Review of nanobody variants against an HD domain-containing protein

The target was an HD domain-containing protein: MTTNPHPHENLDLKPVLEAVLKDYELPLTGDHGIIHWARVLENGLLVGRHAGANLRVVSLFAVLHDSQRINECSDPAHGPRAALFAEGLQGQVFQLDAGELELLKTACRGHTHEKHHPDVTIQTCWDADRLDLGRVGITPHPNYLNTSHAKLKETILWADGRASMRFIPELIQKNWGIDVRRIRG

The starting nanobody, numbered sequentially rather than by an antibody scheme: EVQLVESGGGLVQPGGSLRLSCAASGFTFSSYVMSWVRQAPGKGLEWIGRIFTDGGTNYNPSLESLVTISRDNSKNTLYLQMNSLRAEDTATYYCARMDLIEGGSFNYMGYWGQGTTVTVSS

Computed backbone of the complex, before any changes:
Amino acid sequence: MTTNPHPHENLDLKPVLEAVLKDYELPLTGDHGIIHWARVLENGLLVGRHAGANLRVVSLFAVLHDSQRINECSDPAHGPRAALFAEGLQGQVFQLDAGELELLKTACRGHTHEKHHPDVTIQTCWDADRLDLGRVGITPHPNYLNTSHAKLKETILWADGRASMRFIPELIQKNWGIDVRRIRG
Amino acid sequence: EVQLVESGGGLVQPGGSLRLSCAASGFTFSSYVMSWVRQAPGKGLEWIGRIFTDGGTNYNPSLESLVTISRDNSKNTLYLQMNSLRAEDTATYYCARMDLIEGGSFNYMGYWGQGTTVTVSS
């Protein structure tokens, strides 16, 4: 299937985003929208490189974990829906081996209510998401983080600063071809 | 024992203004980020905005020009000022306490009231 010597570092997320956005009905730049996904991706790549996580799974989690939300407020089933959606894209939009797919599904399924996990890839996914809590006024606390790098004061300050300032990662336009300024008007 | 009670809803003409209140009890109000959300008939929940413990605010970009959230910690009361109301602003409006759940995620609707209904007649 893959012939790329570094497949997790060369994953093209644009087709995954196209699949997600086809039926996405929430505000694209809302609290759980594309800007959040991009910051989660950058958090996850940073933390995951230090932790030795599977960066293909981390990258897919970033764009998929909140993709099936039906509102910005209370939606306890969105993790399980994201896991099912991810399984439906397997072999169509991306190709993971069975272990990688199970990691992705588990990360999505548990990301809101599970505190910790023994798997370093799932740990990285959840840390990447929780490091972006500043967007809603919550400073990430090490007690809710898993990996040693995510728990560093400087990592938390860096991620919280970006989230609370609503920083817009360049990759959204550069890699995904989406101009969030045109969406806002 | 946590209670949030919204009030101030009613019928308002297009272009009008309305101030909603939320009386909080059963918790240390000043220690929580508070939110306003709404639900139009037959629609899903829509986040309006939040107010931090220090009084700073963030708003849904699509509503930012129409709304102002404030709080009075001495009265345990949250407010939503709405201006230039349109028929599409017809909804039930809820105040909510933002909770950090055990997994390190959050829930805008950790505790929330019964809501107050605003009808904007065209």

All structures and binding changes described here were computed predictions, and none was measured.

The first variant, G104Q in the binder's CDR3, made the modelled interaction weaker than that of the starting design. Gly104 had only brushed the target's Arg130, Leu133 and Tyr144, and with glutamine there the binder could not be placed reliably. Glycine takes up little room and allows backbone shapes that other residues resist, so it may have mattered despite its sparse contacts. The starting design remained the current lead.

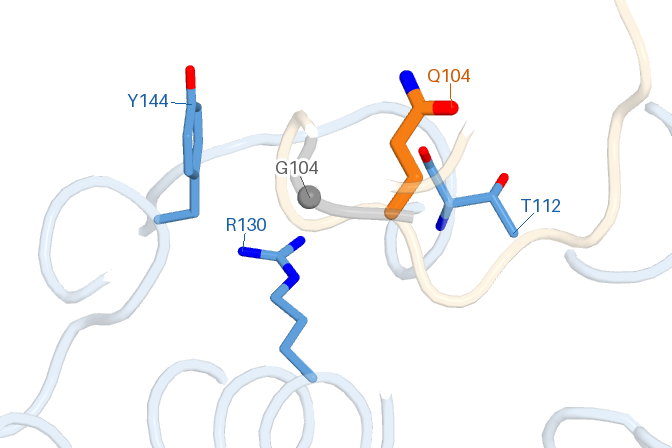
The G104Q swap beside target Thr112, Arg130 and Tyr144, with the old side chain in gray, the new one in orange and the target's residues in blue. The close-ups each come from a single predicted structure, whose polar contacts are dashed; a bond that most other predictions lack is treated as absent in the text.

D99E, also in CDR3, came out behind in the prediction. The binder's Asp99 had no consistent contact with the target, yet lengthening it by a methylene group, with the charge unchanged, left the complex without a dependable pose. Target contacts did not explain this result, although a role for the aspartate in shaping its own loop was possible.

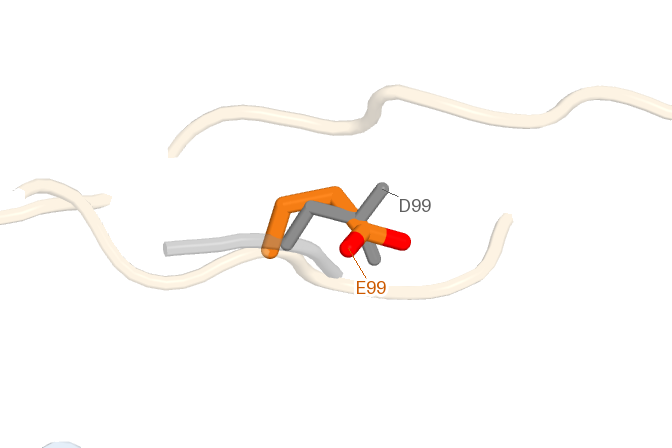
The D99E variant laid onto the earlier design's pose, with no target residue near enough to be drawn.

G104M was predicted to be deleterious. Where the binder's glycine had sat lightly against target Arg130, Leu133 and Tyr144, methionine gave no well-defined binding arrangement. A polar and a hydrophobic side chain had now fared alike, which suggested that the difficulty lay in size or backbone geometry more than in polarity.

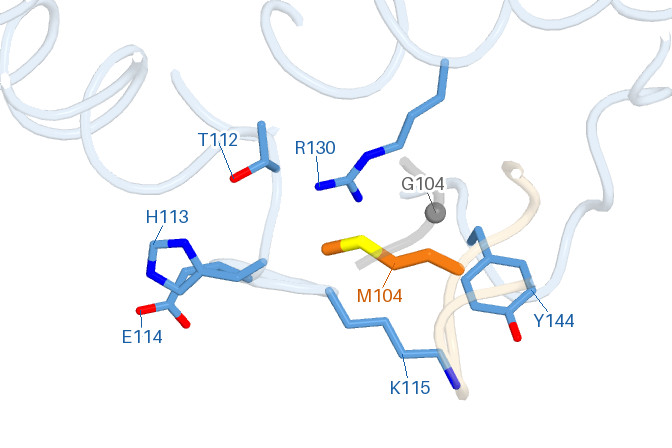
The G104M variant laid onto the earlier design's pose, with target Thr112, His113, Glu114, Lys115, Arg130 and Tyr144.

With F106P, further along CDR3, the modelled interaction got stronger. The binder's Phe106 had rested against target His32, Leu133, Arg135, Val136 and Ile138, whereas proline touched only Leu133 and Val136. Elsewhere, binder Leu45 lost contact with target Cys73, and binder Arg50 lost its hydrogen bond to the backbone of target Arg135 but also no longer lay near the like charge of target Arg166.

A shorter contact list therefore did not mean a poorer prediction. Proline may have stiffened the loop in a useful shape while still offering a nonpolar ring to the target's leucine and valine, and less repulsion between the arginines could have helped. This variant became the current lead.

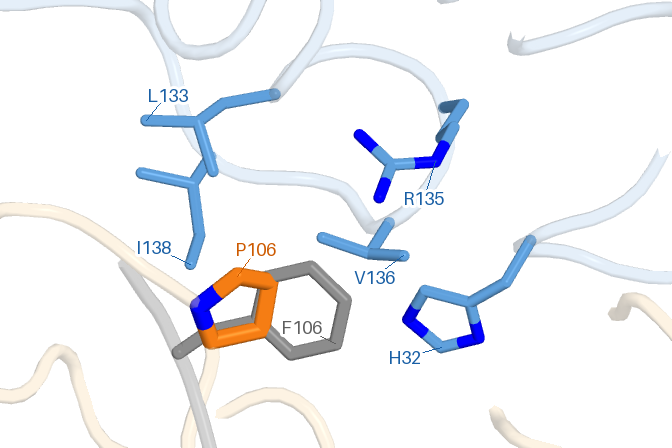
The F106P swap with target His32, Leu133, Arg135, Val136 and Ile138.

Made on that lead, the CDR3 swap Y108E came out far behind in the prediction. The binder's Tyr108 had been lying against target His32, Glu72, Cys73 and Val136, and the glutamate variant had no trustworthy pose. In this particular design, the binder may have relied on the ring's packing too heavily to exchange it for a negative charge near target Glu72.

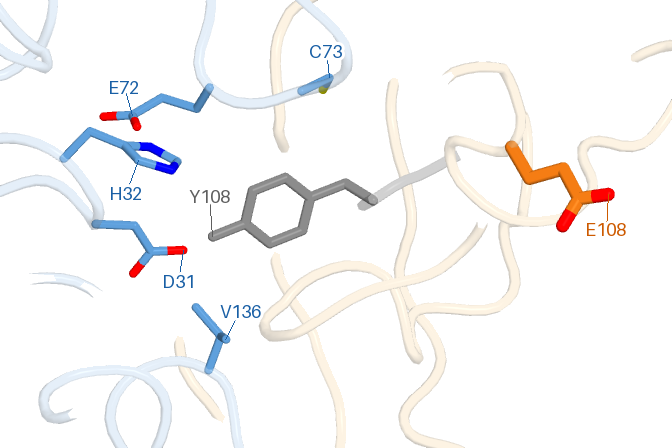
The Y108E variant laid onto the earlier design's pose, with target Asp31, His32, Glu72, Cys73 and Val136.

Y108R put the opposite charge at the same position, and the modelled interaction became much weaker. The tyrosine's contacts again gave way to an uncertain placement of the binder. Since a positive side chain did not help even beside target Glu72, loss of the ring seemed a likelier common cause in this background than the sign of the charge. The current lead kept its tyrosine.

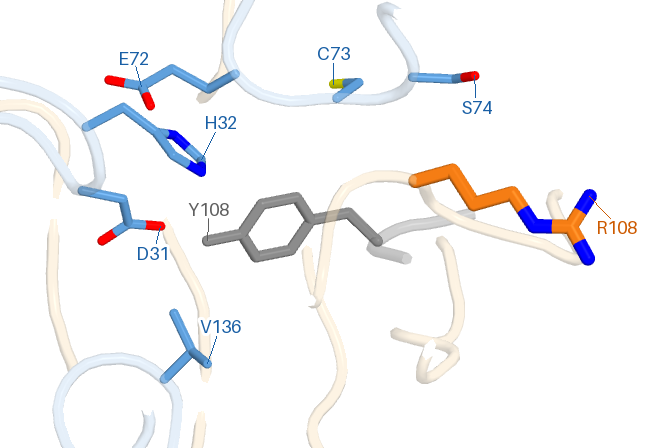
The Y108R swap with target Asp31, His32, Glu72, Cys73, Ser74 and Val136.

In CDR2, N58R was predicted to be beneficial. The binder's Asn58 had made only glancing contact with target Arg166. The longer arginine formed a salt bridge with target Asp31 and a hydrogen bond to the backbone of target Thr29, and it also lay against Arg166. Binder Tyr108 meanwhile gained a hydrogen bond to target His32 and lost its packing against Glu72.

The new polar contacts with this target loop probably outweighed the cost of bringing positive charges together. The swap was carried forward, making N58R/F106P the current lead.

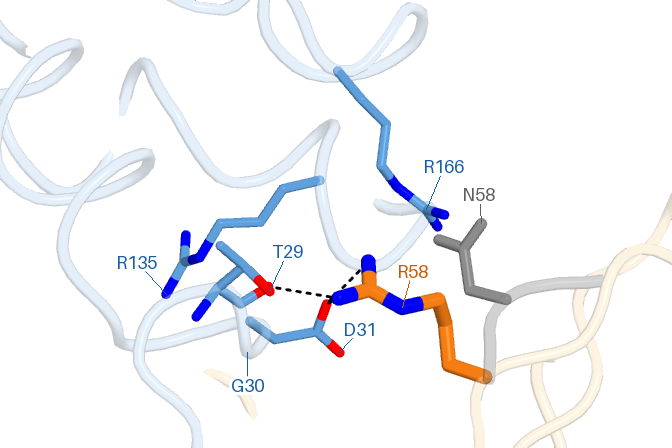
The N58R swap with target Thr29, Gly30, Asp31, Arg135 and Arg166.

G103L, in CDR3, weakened the modelled interaction greatly. The binder's Gly103 had hydrogen-bonded through its backbone to target Arg130, and no reliable complex emerged with leucine. A backbone contact requires the main chain to approach closely, and a bulky side chain may have blocked that approach or changed the turn of the loop.

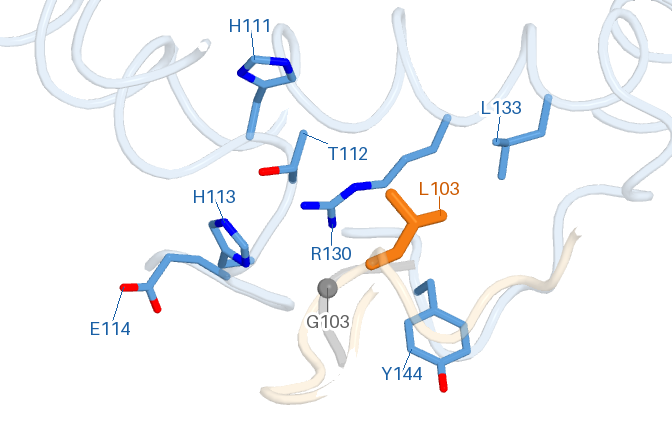
The G103L swap with target His111, Thr112, His113, Glu114, Arg130, Leu133 and Tyr144.

The Y108H variant fell behind the current lead in the prediction. Histidine preserved the binder's packing against target Cys73 and Val136, but lost both the hydrogen bond and the packing that tyrosine had with target His32. The smaller ring apparently could not span the same distance, and in this design it brought nothing to compensate.

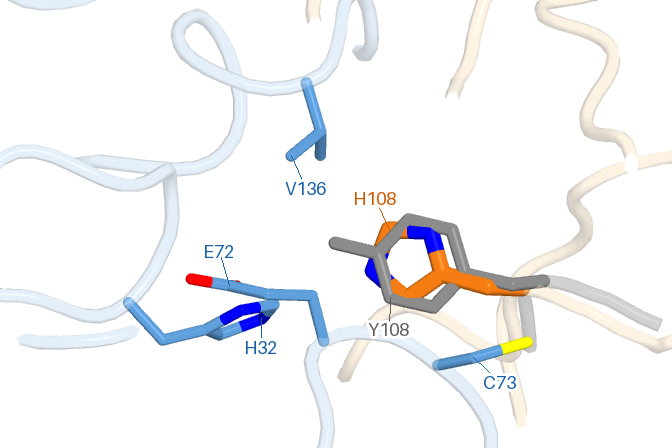
The Y108H swap with target His32, Glu72, Cys73 and Val136.

S105Y, in CDR3, gave a weaker modelled interaction. The binder's Ser105 had hydrogen-bonded to the backbone of target His111 and rested against Thr112. Tyrosine kept the Thr112 contact, formed hydrogen bonds with target Asp66, Arg69 and His78, and packed against that histidine, but lost the bond to His111. The added contacts did not account for the outcome. The short bond to the target's backbone may have been worth more, or fitting a large ring among polar residues may have carried a cost.

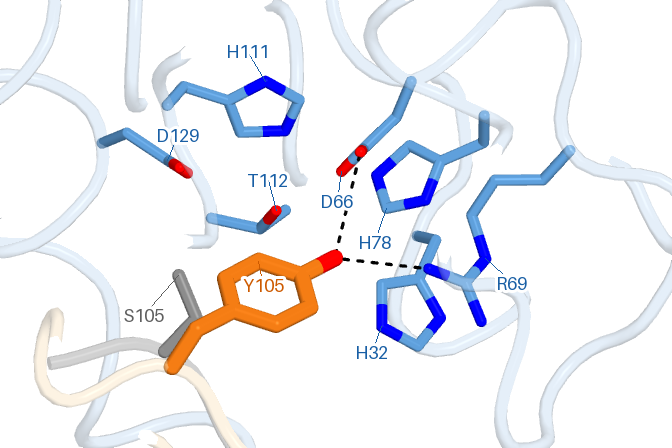
The S105Y swap with target His32, Asp66, Arg69, His78, His111, Thr112 and Asp129.

The CDR1 swap V33T was deleterious in the prediction. The binder's Val33 had just grazed target Val136 and Gly137, and the similarly sized threonine added a hydrogen bond to the Val136 backbone. Here too the contacts left the result unexplained, though a hydroxyl must shed water to enter an interface, and the new bond may not have repaid that cost.

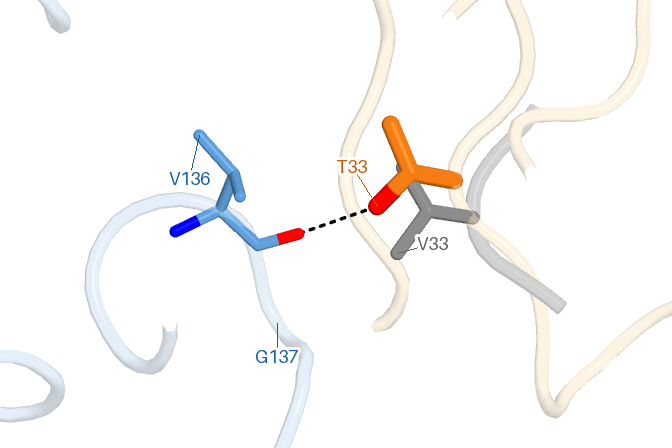
The V33T swap with target Val136 and Gly137.

With S105D, the design came out far behind in the prediction. In place of the binder serine's contacts with target His111 and Thr112, there was no pose firm enough to interpret. Unlike serine, a charged aspartate side chain cannot donate a hydrogen bond, and it is costly to bury. Together with the tyrosine variant, this suggested that the position suited a small, neutral hydroxyl side chain.

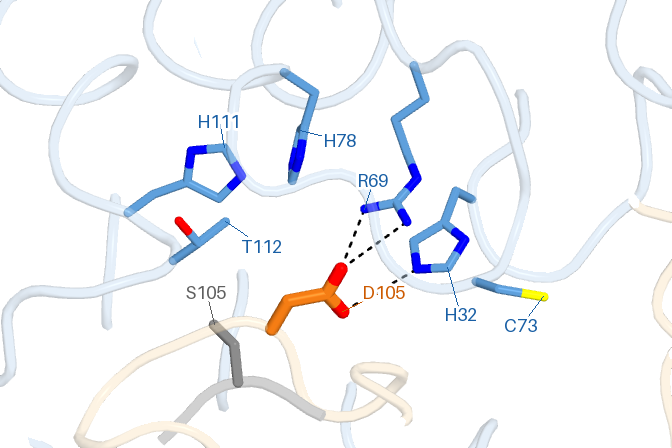
The S105D swap with target His32, Arg69, Cys73, His78, His111 and Thr112.

L100F, in CDR3, was predicted to be strongly deleterious. The binder's Leu100 had made a hydrophobic contact with target Ile138, while the phenylalanine variant could not be positioned with confidence. Both side chains are nonpolar, so shape was the more likely problem: a broad, rigid ring may not have fitted where the branched leucine did.

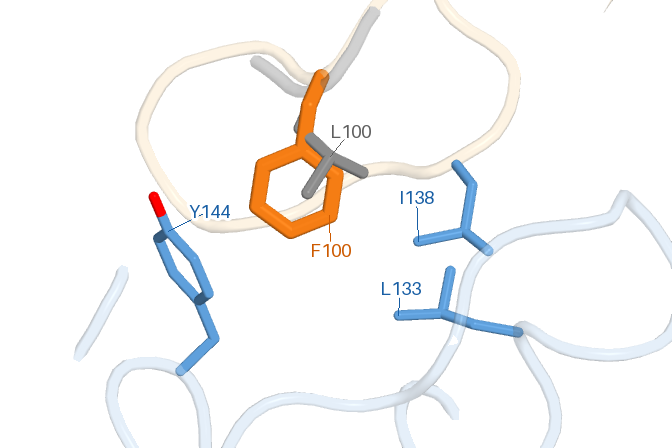
The L100F swap with target Leu133, Ile138 and Tyr144.

F52L made the reverse exchange in CDR2, and the modelled interaction got much weaker. The binder's Phe52 had covered target Val136 and Gly137, but leucine reached only Gly137. Binder Arg50 also lost a hydrogen bond to the backbone of target Glu72. New packing appeared between binder Trp47, Arg50 and Leu100 and target Asp31, Val136 and Leu133, respectively, without making up the difference. A flat ring probably suited the exposed backbone around the target's glycine better than leucine did. N58R/F106P remained the current lead.

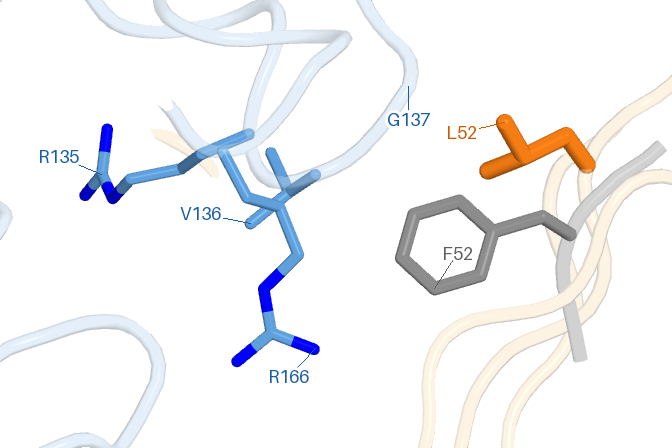
The F52L swap with target Arg135, Val136, Gly137 and Arg166.

I101T, in CDR3, came out ahead in the prediction. The binder's Ile101 had touched target Thr112 and His113, and threonine kept those contacts while adding a hydrogen bond to the Thr112 backbone. A hydrogen bond also appeared between the backbones of binder Gly103 and target His113. Threonine is branched like isoleucine but smaller and polar, which plausibly let the loop settle against this polar helical stretch. N58R/I101T/F106P became the current lead.

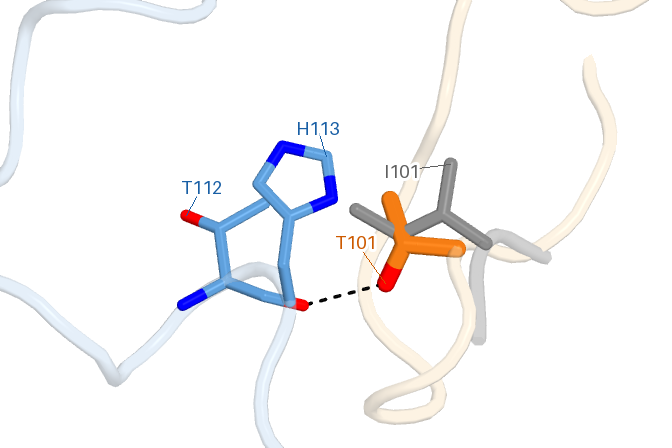
The I101T swap with target Thr112 and His113.

Y108E, made this time on N58R/I101T/F106P, strengthened the modelled interaction. The binder's Tyr108 had hydrogen-bonded to target His32 and packed against His32, Cys73 and Val136, whereas glutamate retained only Cys73. Binder Val33 gained packing against target Gly137, as did binder Leu100 against target Leu133, while the backbone bond between binder Gly103 and target His113 disappeared. The swap was kept, although glutamate's own contacts did not explain its advantage.

The same swap had come out far behind in the prediction before Arg58 and Thr101 were in the binder. Their added contacts may have held the pose well enough to make the tyrosine dispensable and let neighbouring residues pack more closely. No variant showed whether one or both were needed for the reversal.

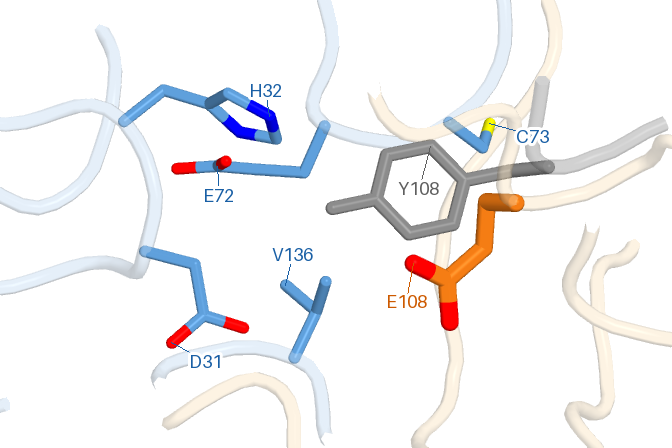
The Y108E swap with target Asp31, His32, Glu72, Cys73 and Val136.

The best design overall was N58R/I101T/F106P/Y108E, which came out far ahead of the starting nanobody in the prediction and had a confidently modelled interface. Its sequence was: EVQLVESGGGLVQPGGSLRLSCAASGFTFSSYVMSWVRQAPGKGLEWIGRIFTDGGTRYNPSLESLVTISRDNSKNTLYLQMNSLRAEDTATYYCARMDLTEGGSPNEMGYWGQGTTVTVSS

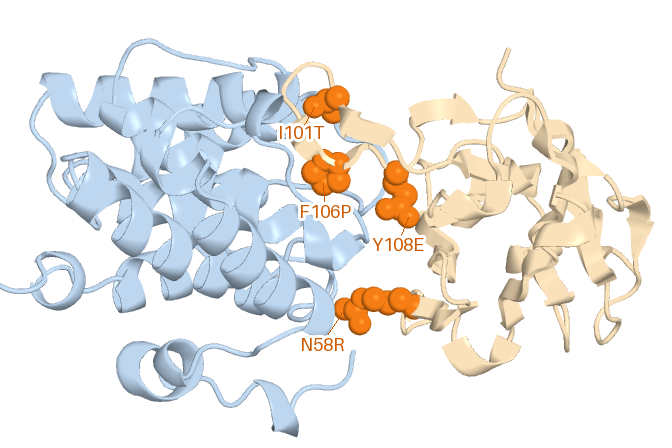
The whole final complex, with the target in pale blue, the binder in pale orange and the side chains that differ from the start as orange spheres.

Taken together, the predictions favored a binder that covered the target's nonpolar patch of Leu133, Val136, Gly137 and Ile138 with well-matched shapes. On the binder, that meant an aromatic ring at 52, leucine at 100, a compact proline at 106 and valine rather than threonine at 33. Binder Met98 shared this patch, and binder Val37, Leu45, Trp47 and Met109 gathered around target Cys73, but none of these was varied.

The favored polar contacts came from binder Arg58, which joined Arg50 in pairing with target Asp31, and from small hydroxyl side chains at binder positions 101 and 105, which bonded to the backbone of target Thr112 and His111. The predictions argued against replacing the binder's Gly103 or Gly104 with large residues, lengthening Asp99, putting phenylalanine at 100 or leucine at 52, and adding bulk or negative charge at 105. At binder position 108 they favored tyrosine in the earlier designs and glutamate once Arg58 and Thr101 were both present, so that choice depended on the rest of the interface.